The binding site on tRNA 2-thiouridine synthesizing protein A from Actinomycetota posed a problem of mixed chemistry. Its helices and loops exposed aliphatic, aromatic and sulfur-containing side chains among lysines, arginines and aspartates. A partner had to cover nonpolar surface while accommodating charged groups that are costly to strip of water.

Target sequence: MNVELDCRGLLCPLPVIKLAKTLPTVAIGDTVTVLADDPAAATDIPAWCRMRTQDLVSATQNQYVVQRLS

Starting minibinder, 92 residues: SLSKAEAVARLRERLSDSIVDRFAERFSADELEGILEAFEDPSMSADELERKLGGNDEAFAVGIALKRYSGLSPEELDAMLARIFREFDDDD

Predicted complex (target, then binder):
Amino acid sequence: MNVELDCRGLLCPLPVIKLAKTLPTVAIGDTVTVLADDPAAATDIPAWCRMRTQDLVSATQNQYVVQRLS
Amino acid sequence: SLSKAEAVARLRERLSDSIVDRFAERFSADELEGILEAFEDPSMSADELERKLGGNDEAFAVGIALKRYSGLSPEELDAMLARIFREFDDDD
Repeated sequence: MNVELDCRGLLCPLPVIKLAKTLPTVAIGDTVTVLADDPAAATDIPAWCRMRTQDLVSATQNQYVVQRLS
Repeated sequence: SLSKAEAVARLRERLSDSIVDRFAERFSADELEGILEAFEDPSMSADELERKLGGNDEAFAVGIALKRYSGLSPEELDAMLARIFREFDDDD
């Protein structure tokens, strides 16, 4: 299952906050796709994934696919 | 390392009392120290911040915001921090 989280137009740290609140709502193994156009998301989302030991499956321009592992 | 009272005192130099009272209510002394370091060292990487804040999503969000926006006016910082707390308070 994948949930899309639209954070376009939101500035640091809002995309990370919304990701942090959304990821626990999906089952382990499911994904959240974050749409974020703030350049800071390119550093913030990967760092958050490392902090919480979640898998950043894909990181492309303005799109981050995060898989819940725990 | 800093005591909670020491970290709070240093944060009051840059932030409003109402925001700092929210910080003291929500964060441990260790988390406040990490937040203060992010505020005082804009060169700190996101990786250093995630190591210091130990998996606290709210502390991490505050830290990355203060690191990125340390040059904003006190009024702008207060508004941003209030927005961050509202986003977390609407949880569950």

Binder helix 5 lay across target P13, V16, I17 and W48, with helix 4 beside target R50 and M51, and helix 6 beside target L14 and K18. All structures and binding effects described here were computed, and none was tested by experiment. Each trial was compared with the parent sequence, the best design up to that point, and its edits were discarded unless stated otherwise.

## Trial 1: A61R and E87D

Binder A61 rested against target P13 and I17, while E87 touched target L14, I17 and K21 and paired with K18. The edits were strongly disfavored by the calculation. No reliable pose emerged, so crowding by arginine in a space suited to alanine remained only a plausible explanation.

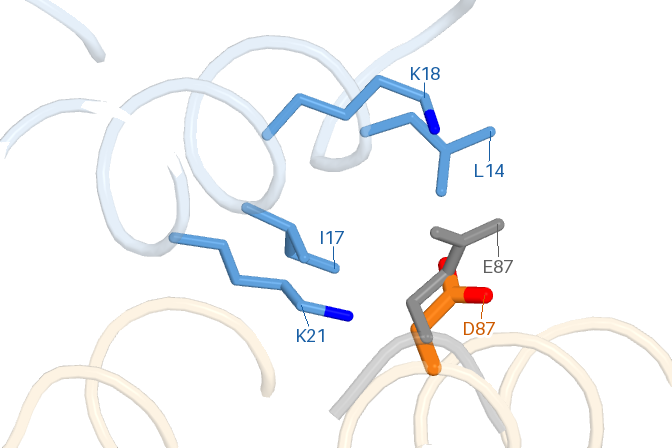
E87D, overlaid on the parent's pose, near target L14, I17, K18 and K21, with the old side chain gray, the new orange and target residues blue. These views use one predicted model apiece and draw its polar contacts as dashes; a bond that most other predictions lack is treated as absent in the text.

## Trial 2: A61K and D90E

Lysine replaced the same alanine over target P13 and I17, and glutamate replaced D90, which grazed target K21. Predicted affinity was much lower. K61 lay against target V16 and I17, binder F60 lost target V16, and E90 made no lasting contact. A long cation at 61 again seemed a poor fit for this nonpolar patch.

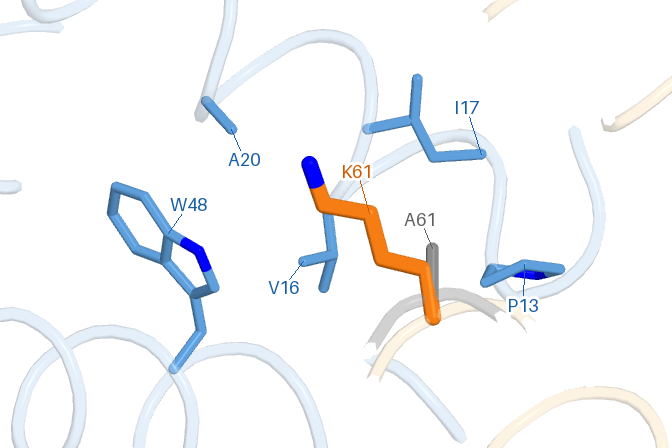
A61K among target P13, V16, I17, A20 and W48.

## Trial 3: E50A and D57S

Binder E50 leaned on target M51. D57 touched target A20, hydrogen-bonded to W48 and formed a salt bridge with R52. The calculation strongly favored the pair, which gave the new parent sequence. A50 still reached target M51, and S57 kept only the hydrogen bond. Desolvating the carboxylates may have cost more than their contacts repaid, though neither edit was tested alone.

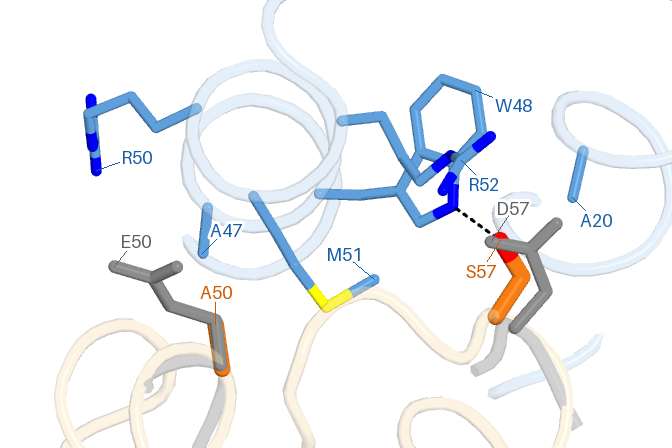
D57S and E50A beside target A20, W48, M51 and R52.

## Trial 4: F60Y and F88V

Binder F60 nestled among target V16, A47, W48 and M51, while F88 met target I17 and K21. This variant had far lower predicted affinity. Y60 hydrogen-bonded to the backbone of target D44 but lost A47, and V88 retained only I17. Binder I64 also left target V16, suggesting that the added hydroxyl disturbed nearby packing.

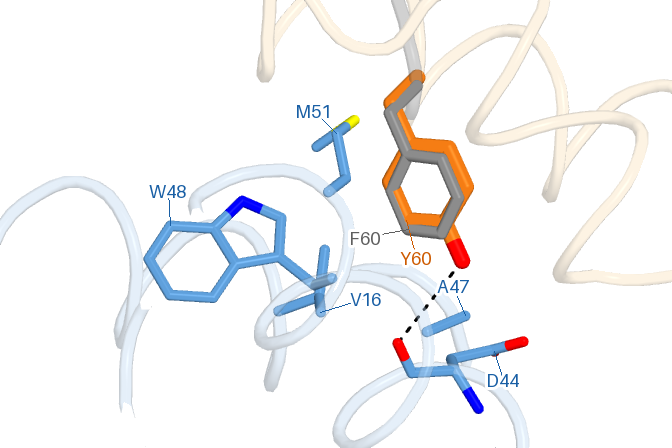
F60Y among target V16, D44, A47, W48 and M51.

## Trial 5: N56I and D90T

In the binder's loops, N56 brushed target M51 and D90 made a backbone hydrogen bond to target K21. The calculation heavily disfavored the substitutions. I56 gained nothing, and T90 lost the bond. These small changes hardly explained so large an effect; altered loop conformation may have contributed.

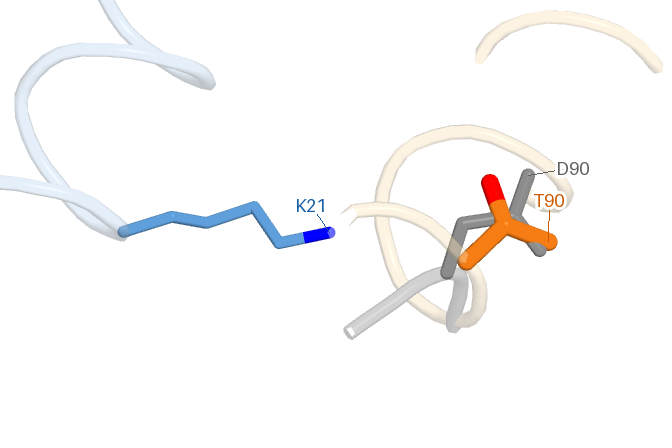
D90T beside target K21.

## Trial 6: D47N and A65Y

Binder D47 touched target A47 and paired with R50, while A65 sat on target P13. Predicted affinity was essentially unchanged, and the parent sequence stayed. N47 hydrogen-bonded to target R50, and Y65 remained on P13. Elsewhere, binder R68 gained a salt bridge to target D44 as Y69 lost its bond to target C12, so gains and losses may have cancelled.

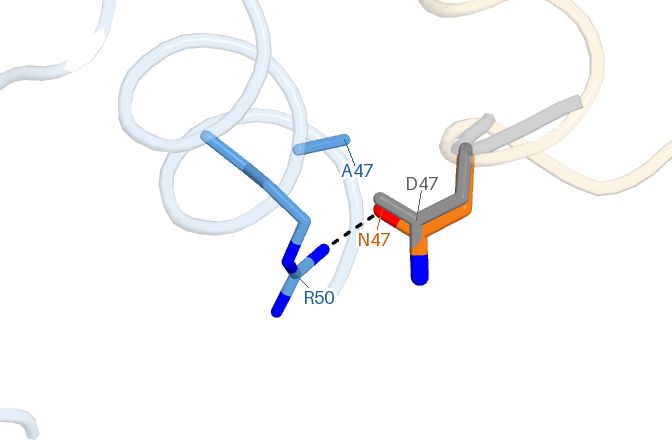
D47N beside target A47 and R50.

## Trial 7: I64W and Y69F

Binder I64 fitted against target C12, P13, V16 and D44, and Y69 hydrogen-bonded to the C12 backbone. Predicted affinity fell sharply. W64 exchanged target P13 and V16 for T43, while F69, lacking the hydroxyl, only skimmed C12. Both excess bulk and the missing bond were plausible causes.

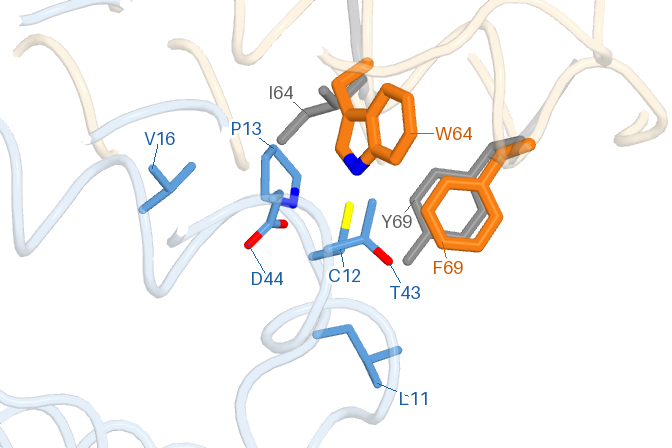
I64W and Y69F near target C12, P13, V16, T43 and D44.

## Trial 8: S57D and F88K

Binder S57 hydrogen-bonded to target W48, and F88 covered target I17 with a backbone bond to K21. The combination was strongly disfavored by the calculation. D57 recovered its salt bridge with target R52, but K88 scarcely reached I17 or K21. The ion pair apparently could not offset the lost contacts, and may have carried its own desolvation cost.

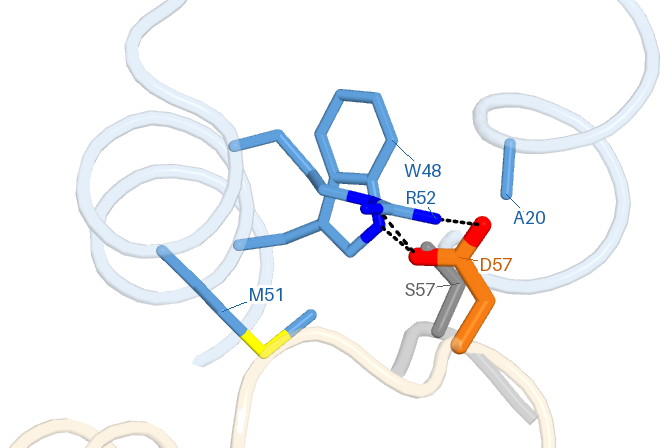
S57D near target A20, W48, M51 and R52.

## Trial 9: K52Y and D90H

Binder K52 had no persistent target contact, whereas D90 had its backbone bond to target K21. Predicted affinity was higher, and both edits entered the parent sequence. H90 kept the bond and Y52 stayed off the target, but neighboring L53 now met target M51. The benefit may have been indirect, through a small adjustment of helix 4.

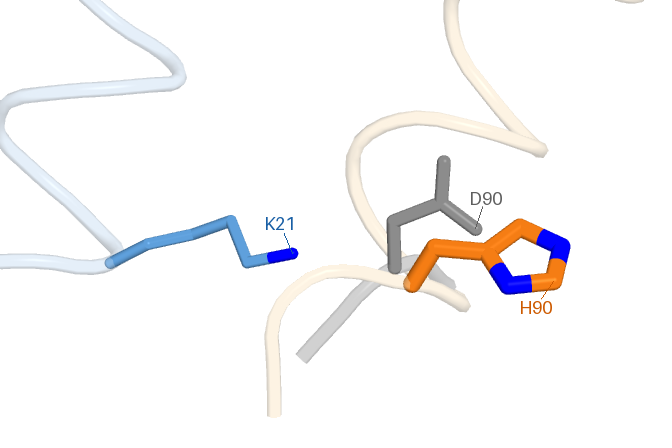
D90H beside target K21.

## Trial 10: A46V and A65V

Binder A46 lightly touched target T43, D44 and A47, and A65 lay on target P13. The calculation disfavored the two valines. V46 settled against target T43 and A47 and V65 kept P13, but binder I64 lost target C12 and V16, and L53 lost target M51. The branched side chains possibly propped the surfaces apart.

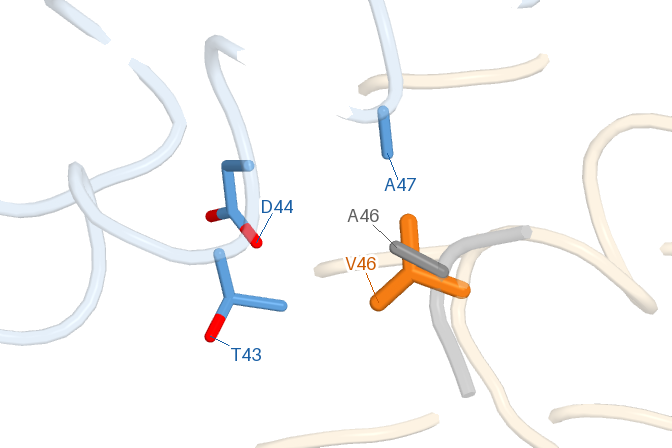
A46V facing target T43, D44 and A47.

## Trial 11: F60Y and I84L

Binder F60 occupied its site between target V16, A47, W48 and M51, and I84 spanned target P13 and I17. Predicted affinity was far lower. Y60 again traded target A47 for the D44 backbone, binder I64 again lost target V16, and L84 kept only target P13. The repetition implicated tyrosine without isolating it.

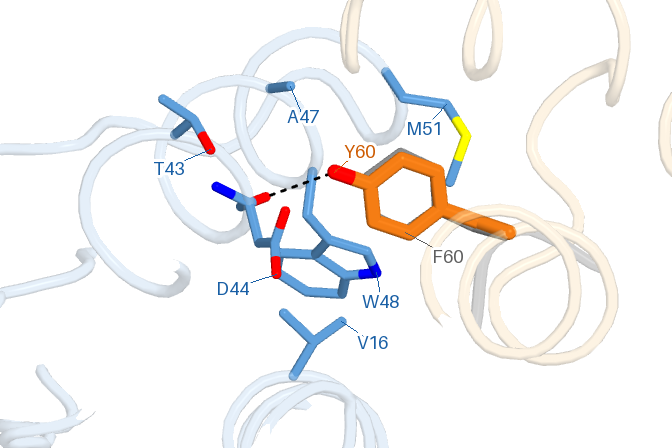
F60Y surrounded by target V16, T43, D44, A47, W48 and M51.

## Trial 12: D41N and E87A

Binder loop residue D41 made no stable contact, while E87 paired with target K18 and touched L14, I17 and K21. Favored by the calculation, this variant became the parent sequence. N41 remained unengaged, A87 kept target I17 and the backbone bond to K21, and binder R68 gained target A40. The salt bridge appeared dispensable, although the contacts did not clearly explain the gain.

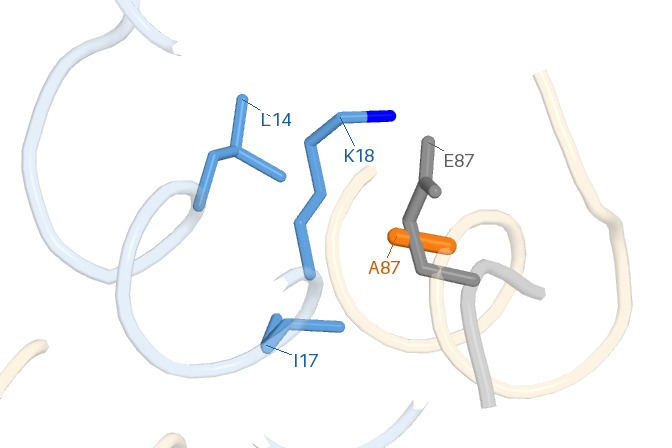
E87A near target L14, I17 and K18.

## Trial 13: D47W and S57W

Tryptophans replaced binder D47, the ionic partner of target R50, and S57, the hydrogen-bond partner of target W48. Predicted affinity was lower. W47 spread over target P46, A47 and R50, and W57 over target I17, A20, K21 and W48. Broader coverage seemingly did not repay the lost polar bonds.

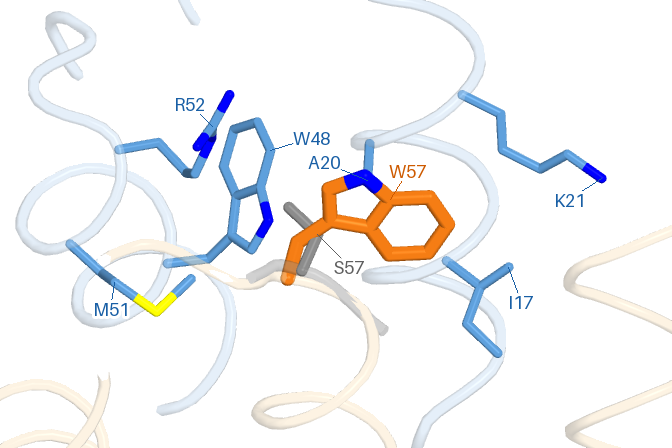
S57W near target I17, A20, K21 and W48.

## Trial 14: D47E and A65D

Binder D47 paired with target R50, and A65 rested on target P13. The calculation strongly disfavored these edits. E47 preserved the salt bridge, while D65 put a carboxylate against the nonpolar proline ring, the likelier liability. Nearby, binder R68 and Y69 lost packing against target A40 and C12, respectively.

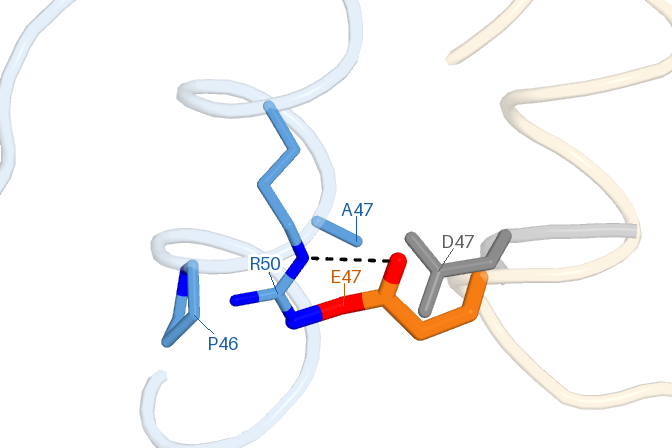
D47E beside target P46, A47 and R50.

## Trial 15: A46W and I64N

Binder A46 grazed target T43 and A47, while I64 covered target C12, P13, V16 and D44. Predicted affinity dropped steeply. Both new residues hydrogen-bonded to target D44, and W46 pressed against T43 and A47. N64, however, abandoned the nonpolar contacts, a loss that probably outweighed those gains.

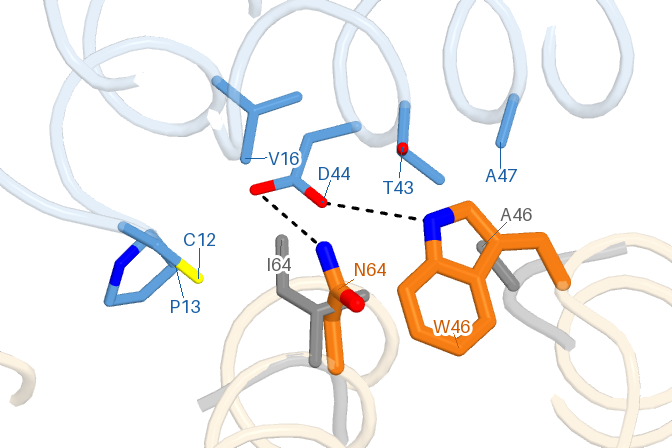
I64N and A46W near target C12, P13, V16, T43, D44 and A47.

## Trial 16: G55Y and N56T

Binder G55 made a backbone hydrogen bond to target R52, and N56 skimmed target M51. The pair was heavily disfavored by the calculation. The loop's contacts changed little, though binder L53 lost target M51. Glycine and asparagine readily adopt unusual backbone angles, which this loop may have required.

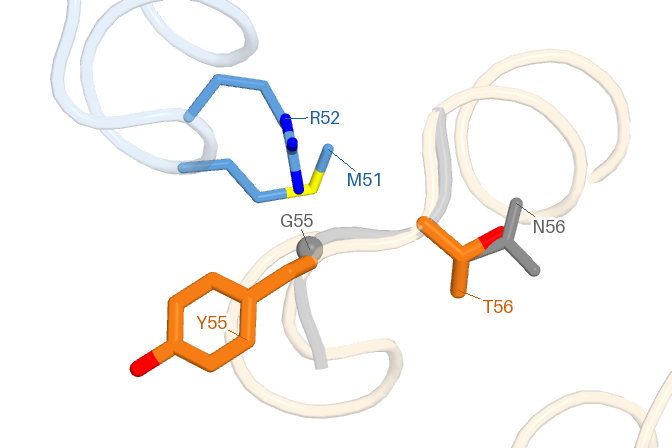
G55Y and N56T beside target M51 and R52.

## Trial 17: F60I and Y69V

Binder F60 contacted target V16, A47, W48 and M51, while Y69 touched and hydrogen-bonded to target C12. Predicted affinity was much lower. The variant could not be placed with confidence; presumably the shorter, branched residues could not replace these aromatic anchors.

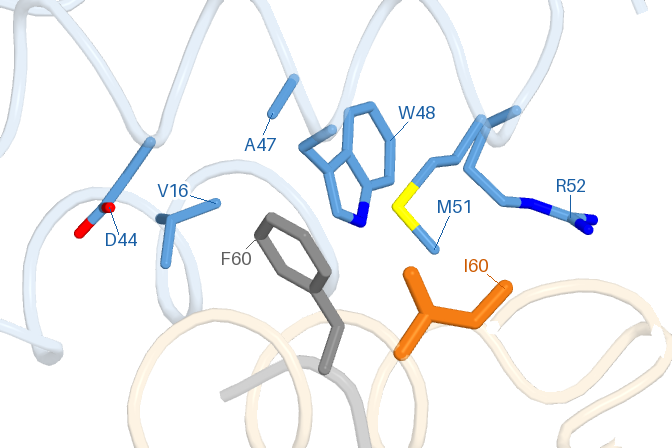
F60I with target V16, A47, W48 and M51.

## Trial 18: I64T and A87L

Binder I64 lay against target C12, P13, V16 and D44, and A87 met target I17 and K21. The calculation disfavored the change. L87 gained target L14 but lost the K21 bond, and T64 retained only target D44. As with tryptophan and asparagine at 64, losing target P13 and V16 was a likely cost.

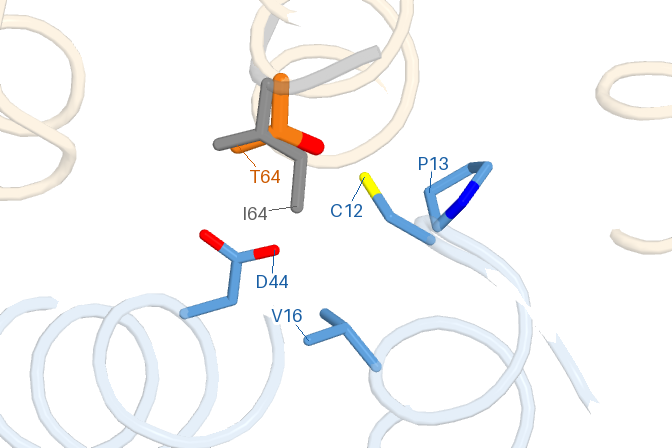
I64T near target C12, P13, V16 and D44.

## What the target asked of a binder

The best design came from trial 12 and carried D41N, E50A, K52Y, D57S, E87A and D90H. Its predicted affinity was much higher than the starting design's, and its interface was modeled with confidence.

Final sequence: SLSKAEAVARLRERLSDSIVDRFAERFSADELEGILEAFENPSMSADELARYLGGNSEAFAVGIALKRYSGLSPEELDAMLARIFRAFDHDD

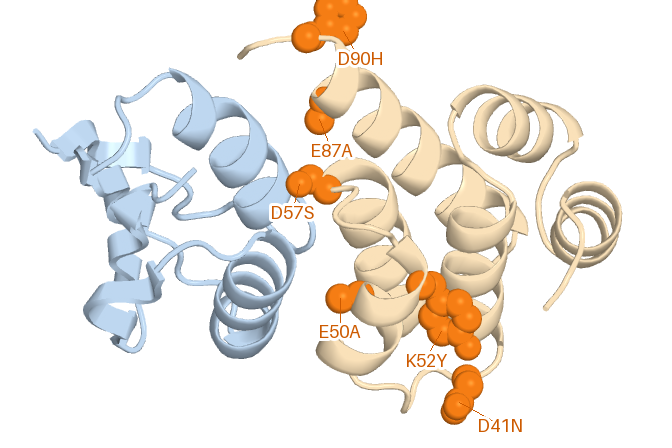
The final complex, with the target pale blue, the binder pale orange and side chains that differ from the start as orange spheres.

The predictions favored a closely fitted nonpolar face on binder helix 5: phenylalanine at 60 against target V16, A47, W48 and M51, alanine at 61 over target P13 and I17, and isoleucine at 64 across target C12, P13 and V16. Around it, favored designs kept binder Y69 bonded to target C12, I84 on target P13, F88 on target I17, D47 paired with target R50, and the G55–N56 loop.

At the rim, they favored small neutral residues at binder positions 50, 57 and 87, even at the expense of salt bridges. Disfavored variants included those with long cations at 61, an acid at 65, a hydroxyl on the ring at 60, or a bulkier or polar residue at 64. Because edits came in pairs, these individual preferences remained inferences, but extra hydrogen bonds repeatedly failed to compensate in the calculation for disturbed central packing.